The binder covers a patch on a metallopeptidase from Actinomycetes, where several strands and the loops around them expose aromatic rings, polar groups and positively charged side chains. The binder is a 66-residue minibinder that meets this surface mainly through its third helix, with help from its fourth. All structures and outcomes here are computed, so each change in binding is a prediction and none is a measurement.

Target sequence: MGFSALEMWSTELGITVSVAPEPQNSDYESGLAQVEGHEWHVRTGRNTPSKPGAFVAFWQRGVGGQTQPFSDDGMNAGLLVFVRNDVRRGLFRFSAGHLAELGITAADGQPGKRGFRVYPSWCEGLNSQARAMQRAQSSAFEEY

Starting binder sequence: PFFFEFLLSAIDDLSDEDQEALLRILAKKMSKMSPKEEEKLMYFADDKLSDDQFDTFMKFLAEEAQ

Predicted complex (target, then binder):
Amino acid sequence: MGFSALEMWSTELGITVSVAPEPQNSDYESGLAQVEGHEWHVRTGRNTPSKPGAFVAFWQRGVGGQTQPFSDDGMNAGLLVFVRNDVRRGLFRFSAGHLAELGITAADGQPGKRGFRVYPSWCEGLNSQARAMQRAQSSAFEEY
Amino acid sequence: PFFFEFLLSAIDDLSDEDQEALLRILAKKMSKMSPKEEEKLMYFADDKLSDDQFDTFMKFLAEEAQ
Repeated sequence: MGFSALEMWSTELGITVSVAPEPQNSDYESGLAQVEGHEWHVRTGRNTPSKPGAFVAFWQRGVGGQTQPFSDDGMNAGLLVFVRNDVRRGLFRFSAGHLAELGITAADGQPGKRGFRVYPSWCEGLNSQARAMQRAQSSAFEEY
Repeated sequence: PFFFEFLLSAIDDLSDEDQEALLRILAKKMSKMSPKEEEKLMYFADDKLSDDQFDTFMKFLAEEAQ
């Protein structure tokens, strides 16, 4: 399993990162990375051909082997999601608090999600629901 | 994967009742799949379904987990 997006980003920034593969979500370059003294989950989003944006699988095995969302109380620094189109590249840095605000991690009163969509700044033609989500994610997003 | 892809591609041709029935069947079958197959199916479903249809699908999947 490779981490081509993480490696390109770290090389461009001139920082050293270390990453270990996670056993789940392998189609999304899944891993745990040490970045500047903190541990982050890492994923590369998969663009969807029928609608703008990318889908991200983000789940773990529960007791009994089933899929379940990540828990808010067990979250490290957060989640890095790499995205690209033909000519542009970007990164979402979702802190643990931001993931909770977006309803991605499970907590008391909130079931969490096993996967979710991300909307980079270059997505156009979004309906009102998708545009609202893009705004909610935008503080985490940067191009590189 | 081929069977579900065909059903998902035709979902908008179905009545609202039949769409809901299809999403329930899909959720029930996905709850019995391996985690890897579930991951692949969820990507296809997210791509082919509207946001409302996907939310309905995820609701049904959560019901199967109980």

Every variant is made from the best design so far and compared with it. Replacements are always in the binder.

## Variant 1

What happens on changing tyrosine 43 to arginine in the third helix and leucine 49 to methionine in the following loop?

Result: The predicted effect is strongly negative. The binder's Tyr43 lies against the target's Arg46, Thr48 and Phe55 and hydrogen-bonds to the Asn47 backbone, while the binder's Leu49 makes a backbone hydrogen bond to the target's Lys51. The variant cannot be placed reliably. Exchanging a ring for a positive charge beside a target arginine may be responsible, though neither replacement is tested alone.

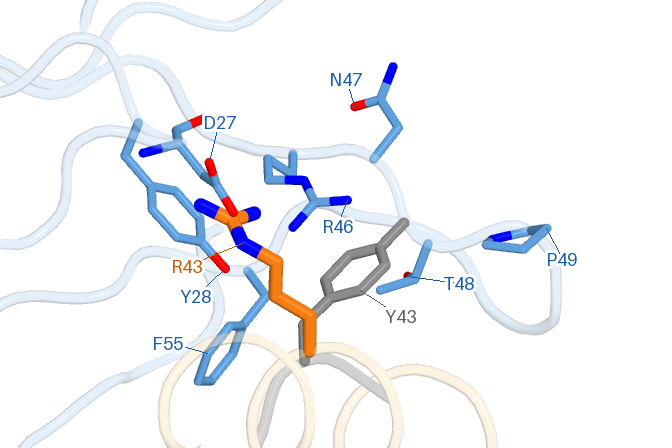
Tyrosine 43 to arginine, overlaid on the earlier pose near the target's Arg46, Thr48 and Phe55, with the old side chain gray, the new one orange and target residues blue. Dashes in these pictures mark polar contacts in a single prediction; only those that persist from model to model count as bonds in the text.

## Variant 2

How does the third helix respond to changing glutamate 38 to aspartate and glutamate 39 to alanine?

Result: The variant scores far below the best design so far. Binder position 38 trades its hydrogen bond with the target's Thr67 for a salt bridge with Arg114. Position 39 leaves the target's Asn25, Tyr28 and Ala57 and only grazes Trp59. The salt bridge apparently cannot repay what the two shorter side chains give up.

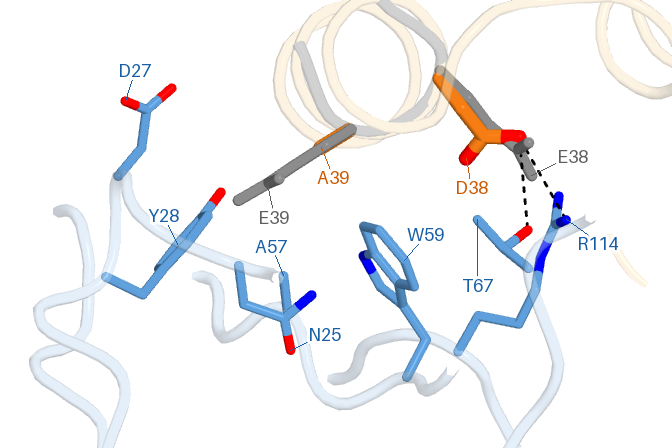
Glutamate 38 to aspartate and glutamate 39 to alanine, with the target's Tyr28, Trp59, Thr67 and Arg114.

## Variant 3

What about aspartate 55 to arginine in the fourth helix, with alanine 65 to valine in the tail?

Result: Predicted binding is essentially unchanged, and the pair is not kept. Before and after, binder position 55 only brushes the target's Gln129, and position 65 its Arg114. Such marginal contact may explain why even a charge reversal passes unnoticed.

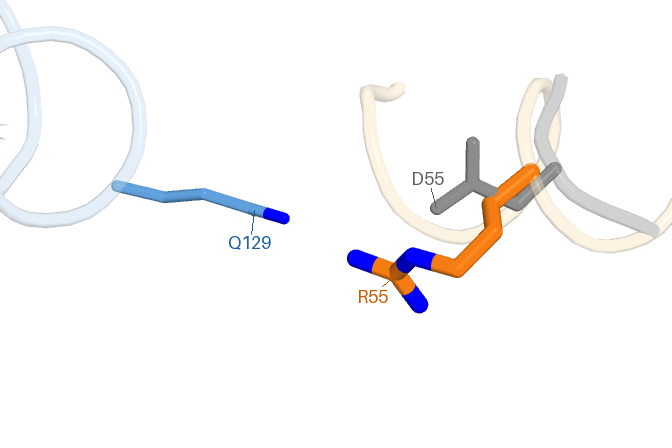
Aspartate 55 to arginine beside the target's Gln129.

## Variant 4

What does glutamate 39 to lysine do in the third helix?

Result: It is computed to be highly unfavorable. The binder's Glu39 rests against the target's Asn25, Tyr28 and Ala57, whereas the lysine variant has no dependable placement. A positive charge might seem suited to the target's nearby Asp27, but the site appears to depend on glutamate's particular shape and ability to accept hydrogen bonds.

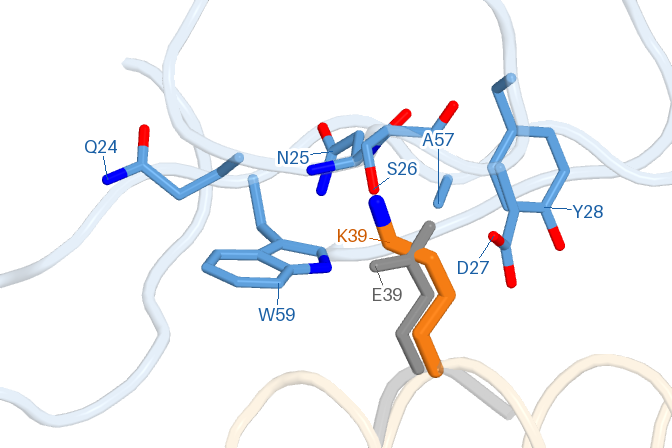
Glutamate 39 to lysine, overlaid on the earlier pose near the target's Asn25, Asp27, Tyr28 and Trp59.

## Variant 5

And the same replacement one position earlier, glutamate 38 to lysine?

Result: This scores far below the best design so far. The binder's Glu38 touches and hydrogen-bonds to the target's Thr67, and with lysine the modelled complex is too uncertain to read. Lysine cannot accept a hydrogen bond through its side chain, and the target's Arg114 may repel it.

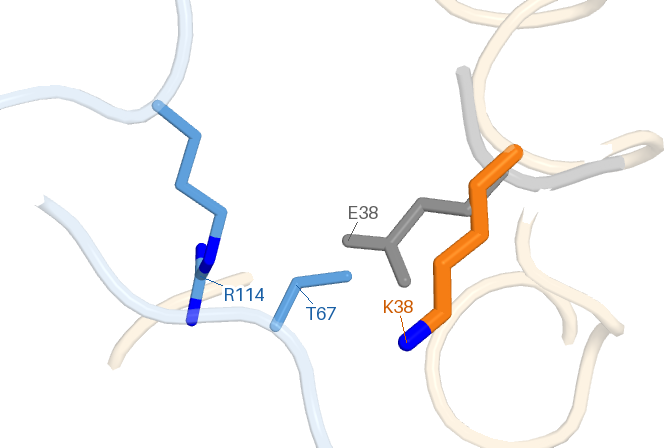
Glutamate 38 to lysine, overlaid on the earlier pose beside the target's Thr67 and Arg114.

## Variant 6

How does glutamate 39 to proline fare?

Result: The predicted effect is negative. The binder's Pro39 leans on the target's Trp59 but gives up Asn25, Tyr28 and Ala57. Proline probably lacks the reach and polar tip this site uses, and it may also strain the helix.

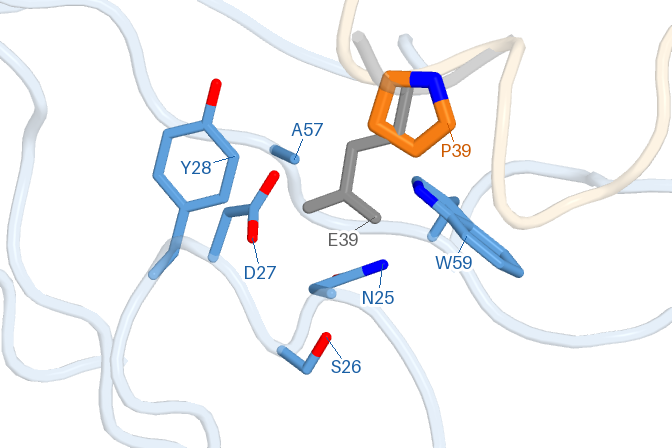
Glutamate 39 to proline among the target's Asn25, Tyr28, Ala57 and Trp59.

## Variant 7

What follows from changing tyrosine 43 to aspartate?

Result: The change is computed to be very unfavorable. The ring that meets the target's Arg46, Thr48 and Phe55 is gone, and no trustworthy binding position emerges. Both charges have now been tried at binder position 43, which suggests that the site needs tyrosine's broad surface and hydroxyl more than a charge.

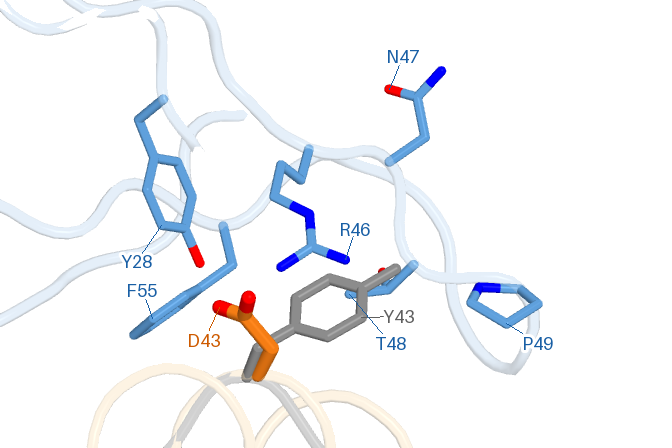
Tyrosine 43 to aspartate, overlaid on the earlier pose near the target's Arg46, Thr48 and Phe55.

## Variant 8

What is the effect of aspartate 46 to threonine, late in the third helix?

Result: The variant scores level with the best design so far and is set aside. The binder's Thr46 keeps contact with the target's Phe55 and the backbone hydrogen bond to Lys51, while hydrogen bonds replace the salt bridge to Arg117. That salt bridge thus seems dispensable.

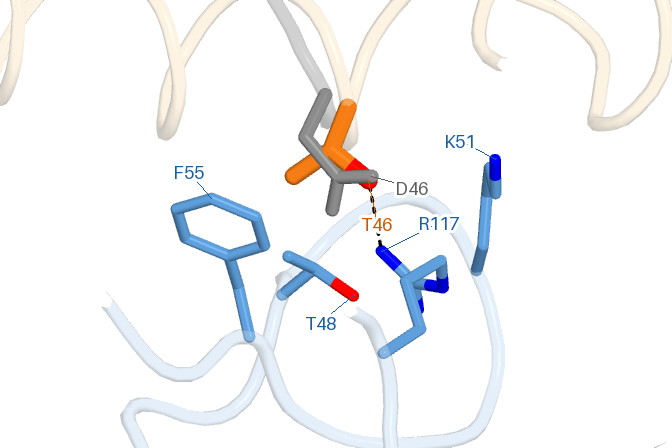
Aspartate 46 to threonine with the target's Lys51, Phe55 and Arg117.

## Variant 9

What comes of changing glutamate 38 to glutamine?

Result: The predicted effect is positive, and this becomes the best design so far. The binder's Gln38 has glutamate's length without its charge and keeps the hydrogen bond to the target's Thr67, though it sits less snugly. Farther away, the binder's Asp51 gains a hydrogen bond to the target's Tyr119. The local contacts do not readily explain the gain.

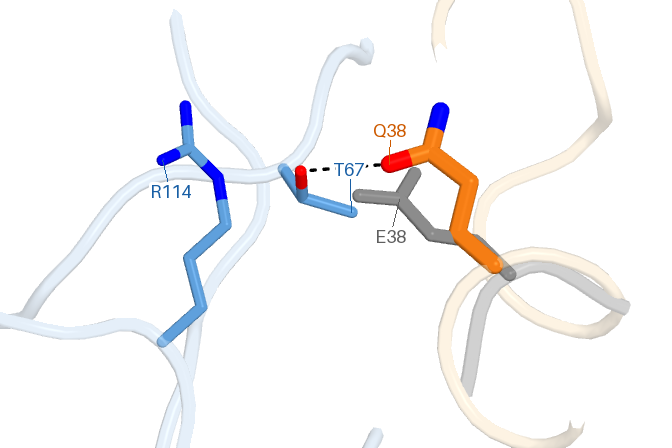
Glutamate 38 to glutamine beside the target's Thr67 and Arg114.

## Variant 10

What happens with aspartate 46 to alanine, plus alanine 62 to glycine in the fourth helix?

Result: The pair is computed to be favorable, and both replacements are carried forward alongside the binder's Gln38. The binder's Ala46 stays against the target's Phe55, and its backbone hydrogen bond moves from Lys51 to Arg117. The target's Arg117 loses its salt bridge to position 46 but gains one with the binder's Asp51, along with contact from the binder's Phe54. The binder's Gly62 skims the target's Pro111, Gly112 and Arg114. Smaller residues may let the fourth helix settle closer, but the credit cannot be divided.

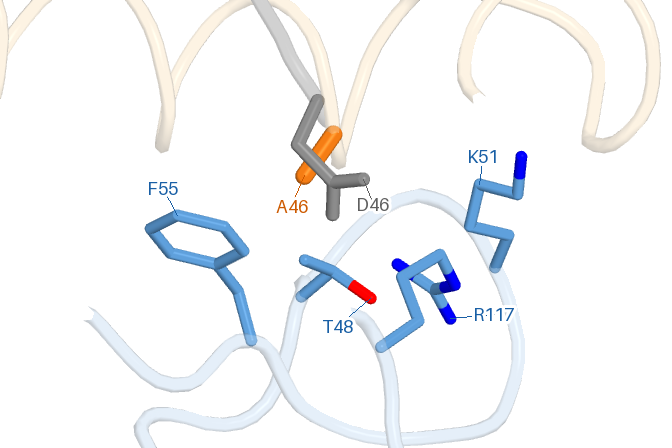
Aspartate 46 to alanine with the target's Lys51, Phe55 and Arg117.

## Variant 11

How does methionine 42 to valine play out in the middle of the third helix?

Result: It scores far below the best design so far. The binder's Met42 spans the target's Phe55 and Arg114, whereas valine reaches only Phe55. The binder's Pro35 also loses the target's Trp59, and its Glu39 shifts. A short, branched side chain probably underfills the space and disturbs its neighbors.

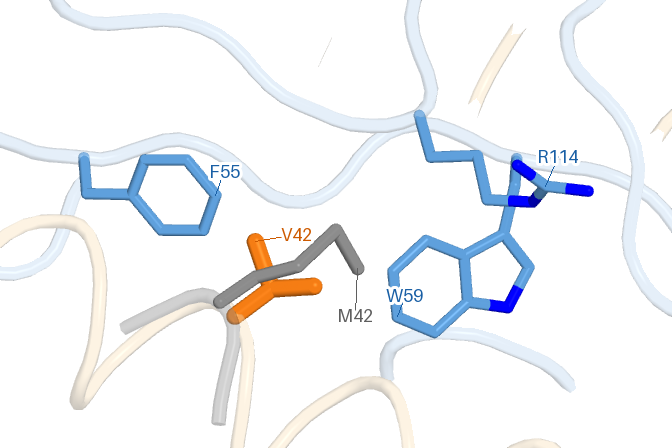
Methionine 42 to valine among the target's Phe55, Trp59 and Arg114.

## Variant 12

What does glutamate 64 to proline do in the binder's tail?

Result: The effect on predicted binding is negative. The binder's Glu64 makes a backbone hydrogen bond to the target's Arg114, while proline holds no lasting contact. Proline restricts the backbone and lacks an amide hydrogen, so it may keep the tail from lying along the target.

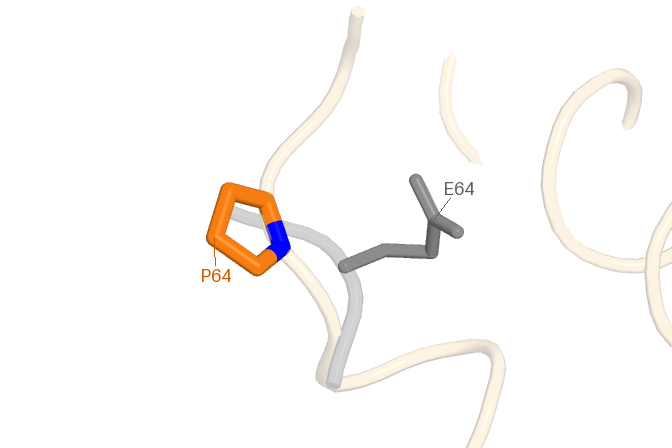
Glutamate 64 to proline, with no target residue near enough to draw.

## Variant 13

What if glutamate 20 to glutamine, in the second helix, accompanies methionine 42 to valine?

Result: The combination is computed to be strongly unfavorable. Binder position 20 has no persistent target contact in either form. The binder's Val42 touches the target's Phe55 and Trp59 but again misses Arg114. Since valine alone carries a similarly large penalty, it is the likely cause.

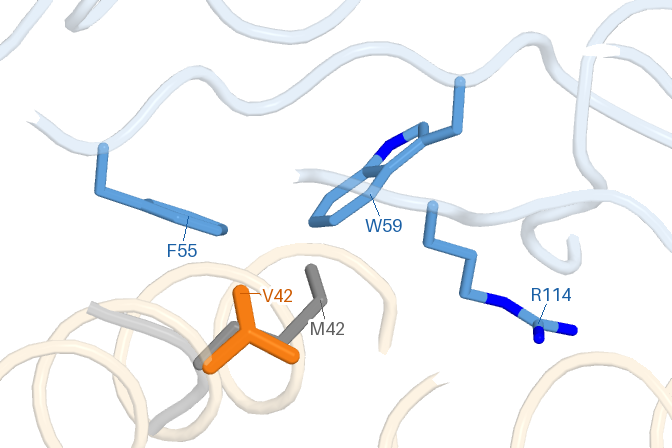
Methionine 42 to valine beside the target's Phe55, Trp59 and Arg114.

## Variant 14

How do glutamate 39 to tryptophan and glycine 62 to phenylalanine fare together?

Result: Their predicted effect is sharply negative. By now the binder's Glu39 hydrogen-bonds to the target's Asn25 and Trp59. Tryptophan loses those bonds and lies against the target's Arg46, Phe55 and Trp59, while the binder's Phe62 meets the target's Pro69 and Pro111. The binder's Pro35, Phe54 and Met58 all lose contacts, so either ring, or both, may be pushing the helices out of place.

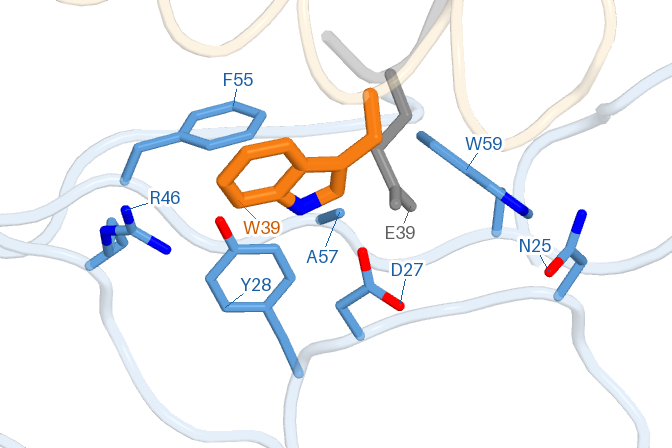
Glutamate 39 to tryptophan among the target's Asn25, Arg46, Phe55 and Trp59.

## Variant 15

What is the outcome of alanine 46 to tryptophan?

Result: The variant falls far below the best design so far in predicted binding. The binder's Trp46 touches the target's Phe55 and Arg117, but the backbone hydrogen bond to Arg117 disappears. The binder's Asp51 also loses its bonds to the target's Lys51 and Tyr119. A site that accepts aspartate, threonine and alanine seems too cramped for this ring.

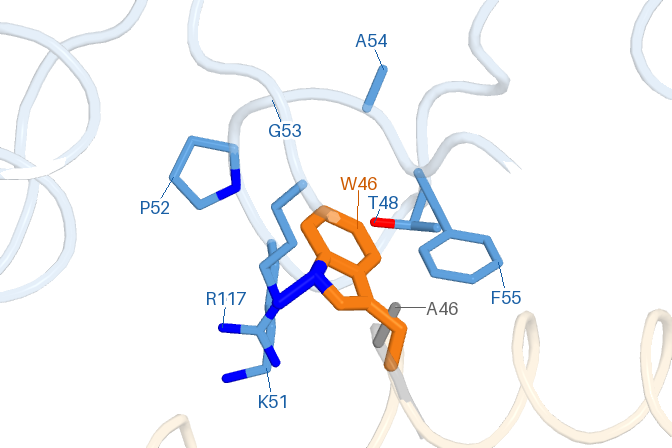
Alanine 46 to tryptophan near the target's Lys51, Phe55 and Arg117.

## Variant 16

What about glutamine 38 to serine, with methionine 58 to tyrosine in the fourth helix?

Result: This is computed to be very unfavorable. The binder's Ser38 hardly reaches the target's Thr67 and loses the hydrogen bond. The binder's Met58 lies over the target's Arg114 and Gly115, whereas tyrosine moves to Lys113 and hydrogen-bonds to the Gly115 backbone. The binder's Asp51 and Asp55 also lose salt bridges. Too little reach at one site and too much bulk at the other could each contribute.

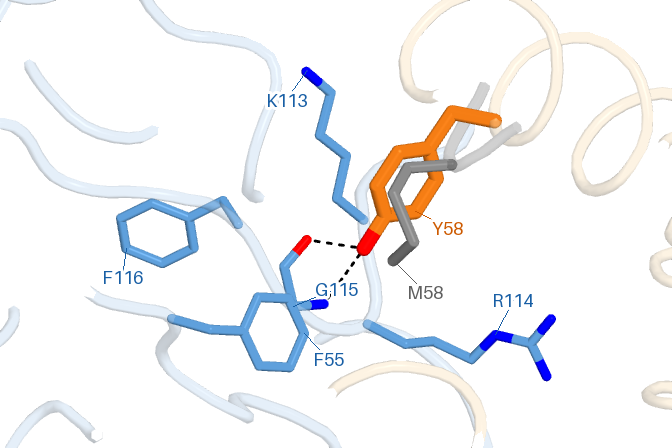
Methionine 58 to tyrosine with the target's Lys113, Arg114 and Gly115.

## Variant 17

What happens on changing glycine 62 to proline?

Result: It scores below the best design so far. The binder's Pro62 makes firmer contact with the target's Pro111, but the binder's Leu61 loses its backbone hydrogen bond to the target's Arg114, and its Asp55 loses a salt bridge to the target's Lys113. The rigid ring plausibly distorts the end of the helix.

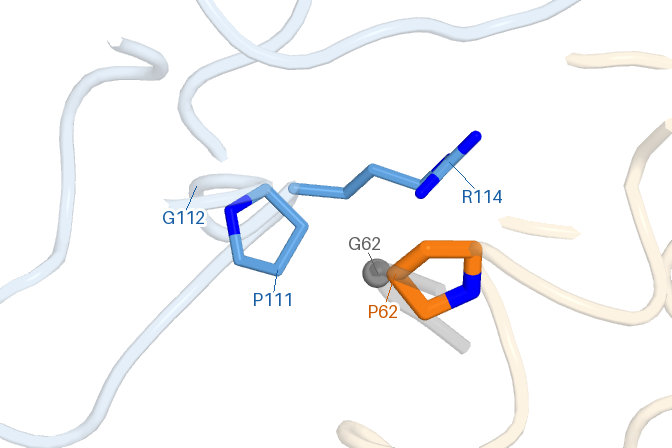
Glycine 62 to proline beside the target's Pro111, Gly112 and Arg114.

## Variant 18

How does glutamine 38 to glutamate do when paired with aspartate 52 to glutamate in the fourth helix?

Result: The predicted effect is neutral, and neither replacement is kept. The binder's Glu38 retains the target's Thr67 and adds a salt bridge to Arg114, while binder position 52 still only grazes the target's Gln129. Glutamine's earlier advantage may therefore depend on the rest of the design, or be masked by the second replacement.

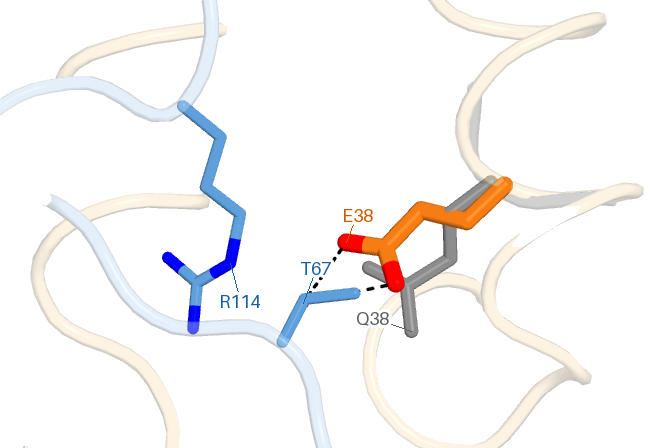
Glutamine 38 to glutamate with the target's Thr67 and Arg114.

## Variant 19

What does methionine 58 to alanine bring?

Result: The change is computed to be unfavorable. The binder's Ala58 touches the target's Lys113 in place of Arg114 and Gly115, and the binder's Met42 also slips off Arg114. Neither alanine nor tyrosine reproduces methionine's fit, suggesting that its length and flexibility both matter.

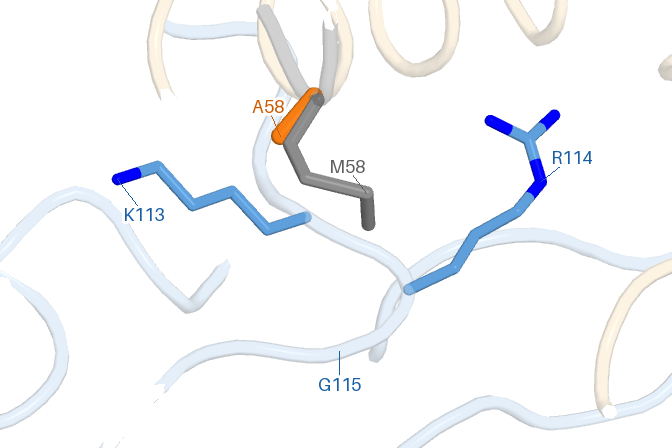
Methionine 58 to alanine near the target's Lys113, Arg114 and Gly115.

## The design and its target

The best design overall is variant 10, which carries glutamate 38 to glutamine, aspartate 46 to alanine and alanine 62 to glycine. Its predicted binding is far better than that of the starting design, and its interface is modelled with confidence.

Final binder sequence: PFFFEFLLSAIDDLSDEDQEALLRILAKKMSKMSPKEQEKLMYFAADKLSDDQFDTFMKFLGEEAQ

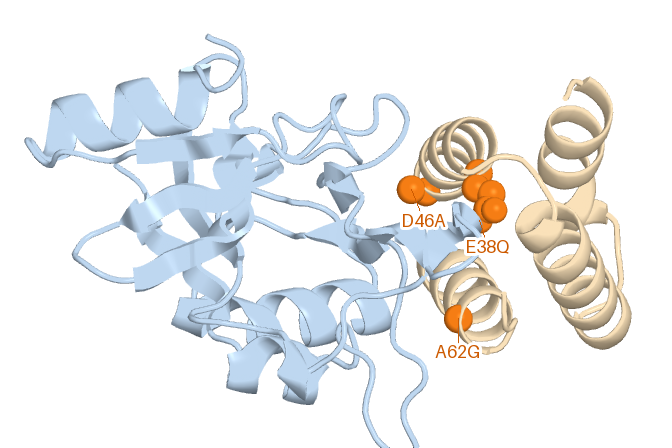
The whole final complex, with the target pale blue, the binder pale orange and the side chains that differ from the start as orange spheres.

The predictions favor a third helix that fits closely around the target's Phe55 and Trp59. That means binder Tyr43 against the target's Arg46, Thr48 and Phe55, a long, flexible Met42 reaching from Phe55 to Arg114, and Glu39 hydrogen-bonded to the target's Asn25 and Trp59. Binder position 38 does best with glutamine or glutamate, both long enough to bond to the target's Thr67, and position 46 with a small side chain that need not be charged. The binder's Pro35 and Asp47 anchor the helix ends in the model, though neither is varied.

Beyond that helix, the predictions favor binder Met58 over the target's Arg114 and Gly115, a small residue at 62, and a backbone at 61 and 64 free to hydrogen-bond to Arg114. The binder's Asp51, also unvaried, pairs with the target's Lys51 and Arg117.

The computed outcomes argue against lysine at binder positions 38 and 39, a charge at 43, shortened side chains at 42 or 58, a large ring at 46, and proline at 39, 62 or 64. An added salt bridge or aromatic contact is not expected to help if it displaces contacts already in place.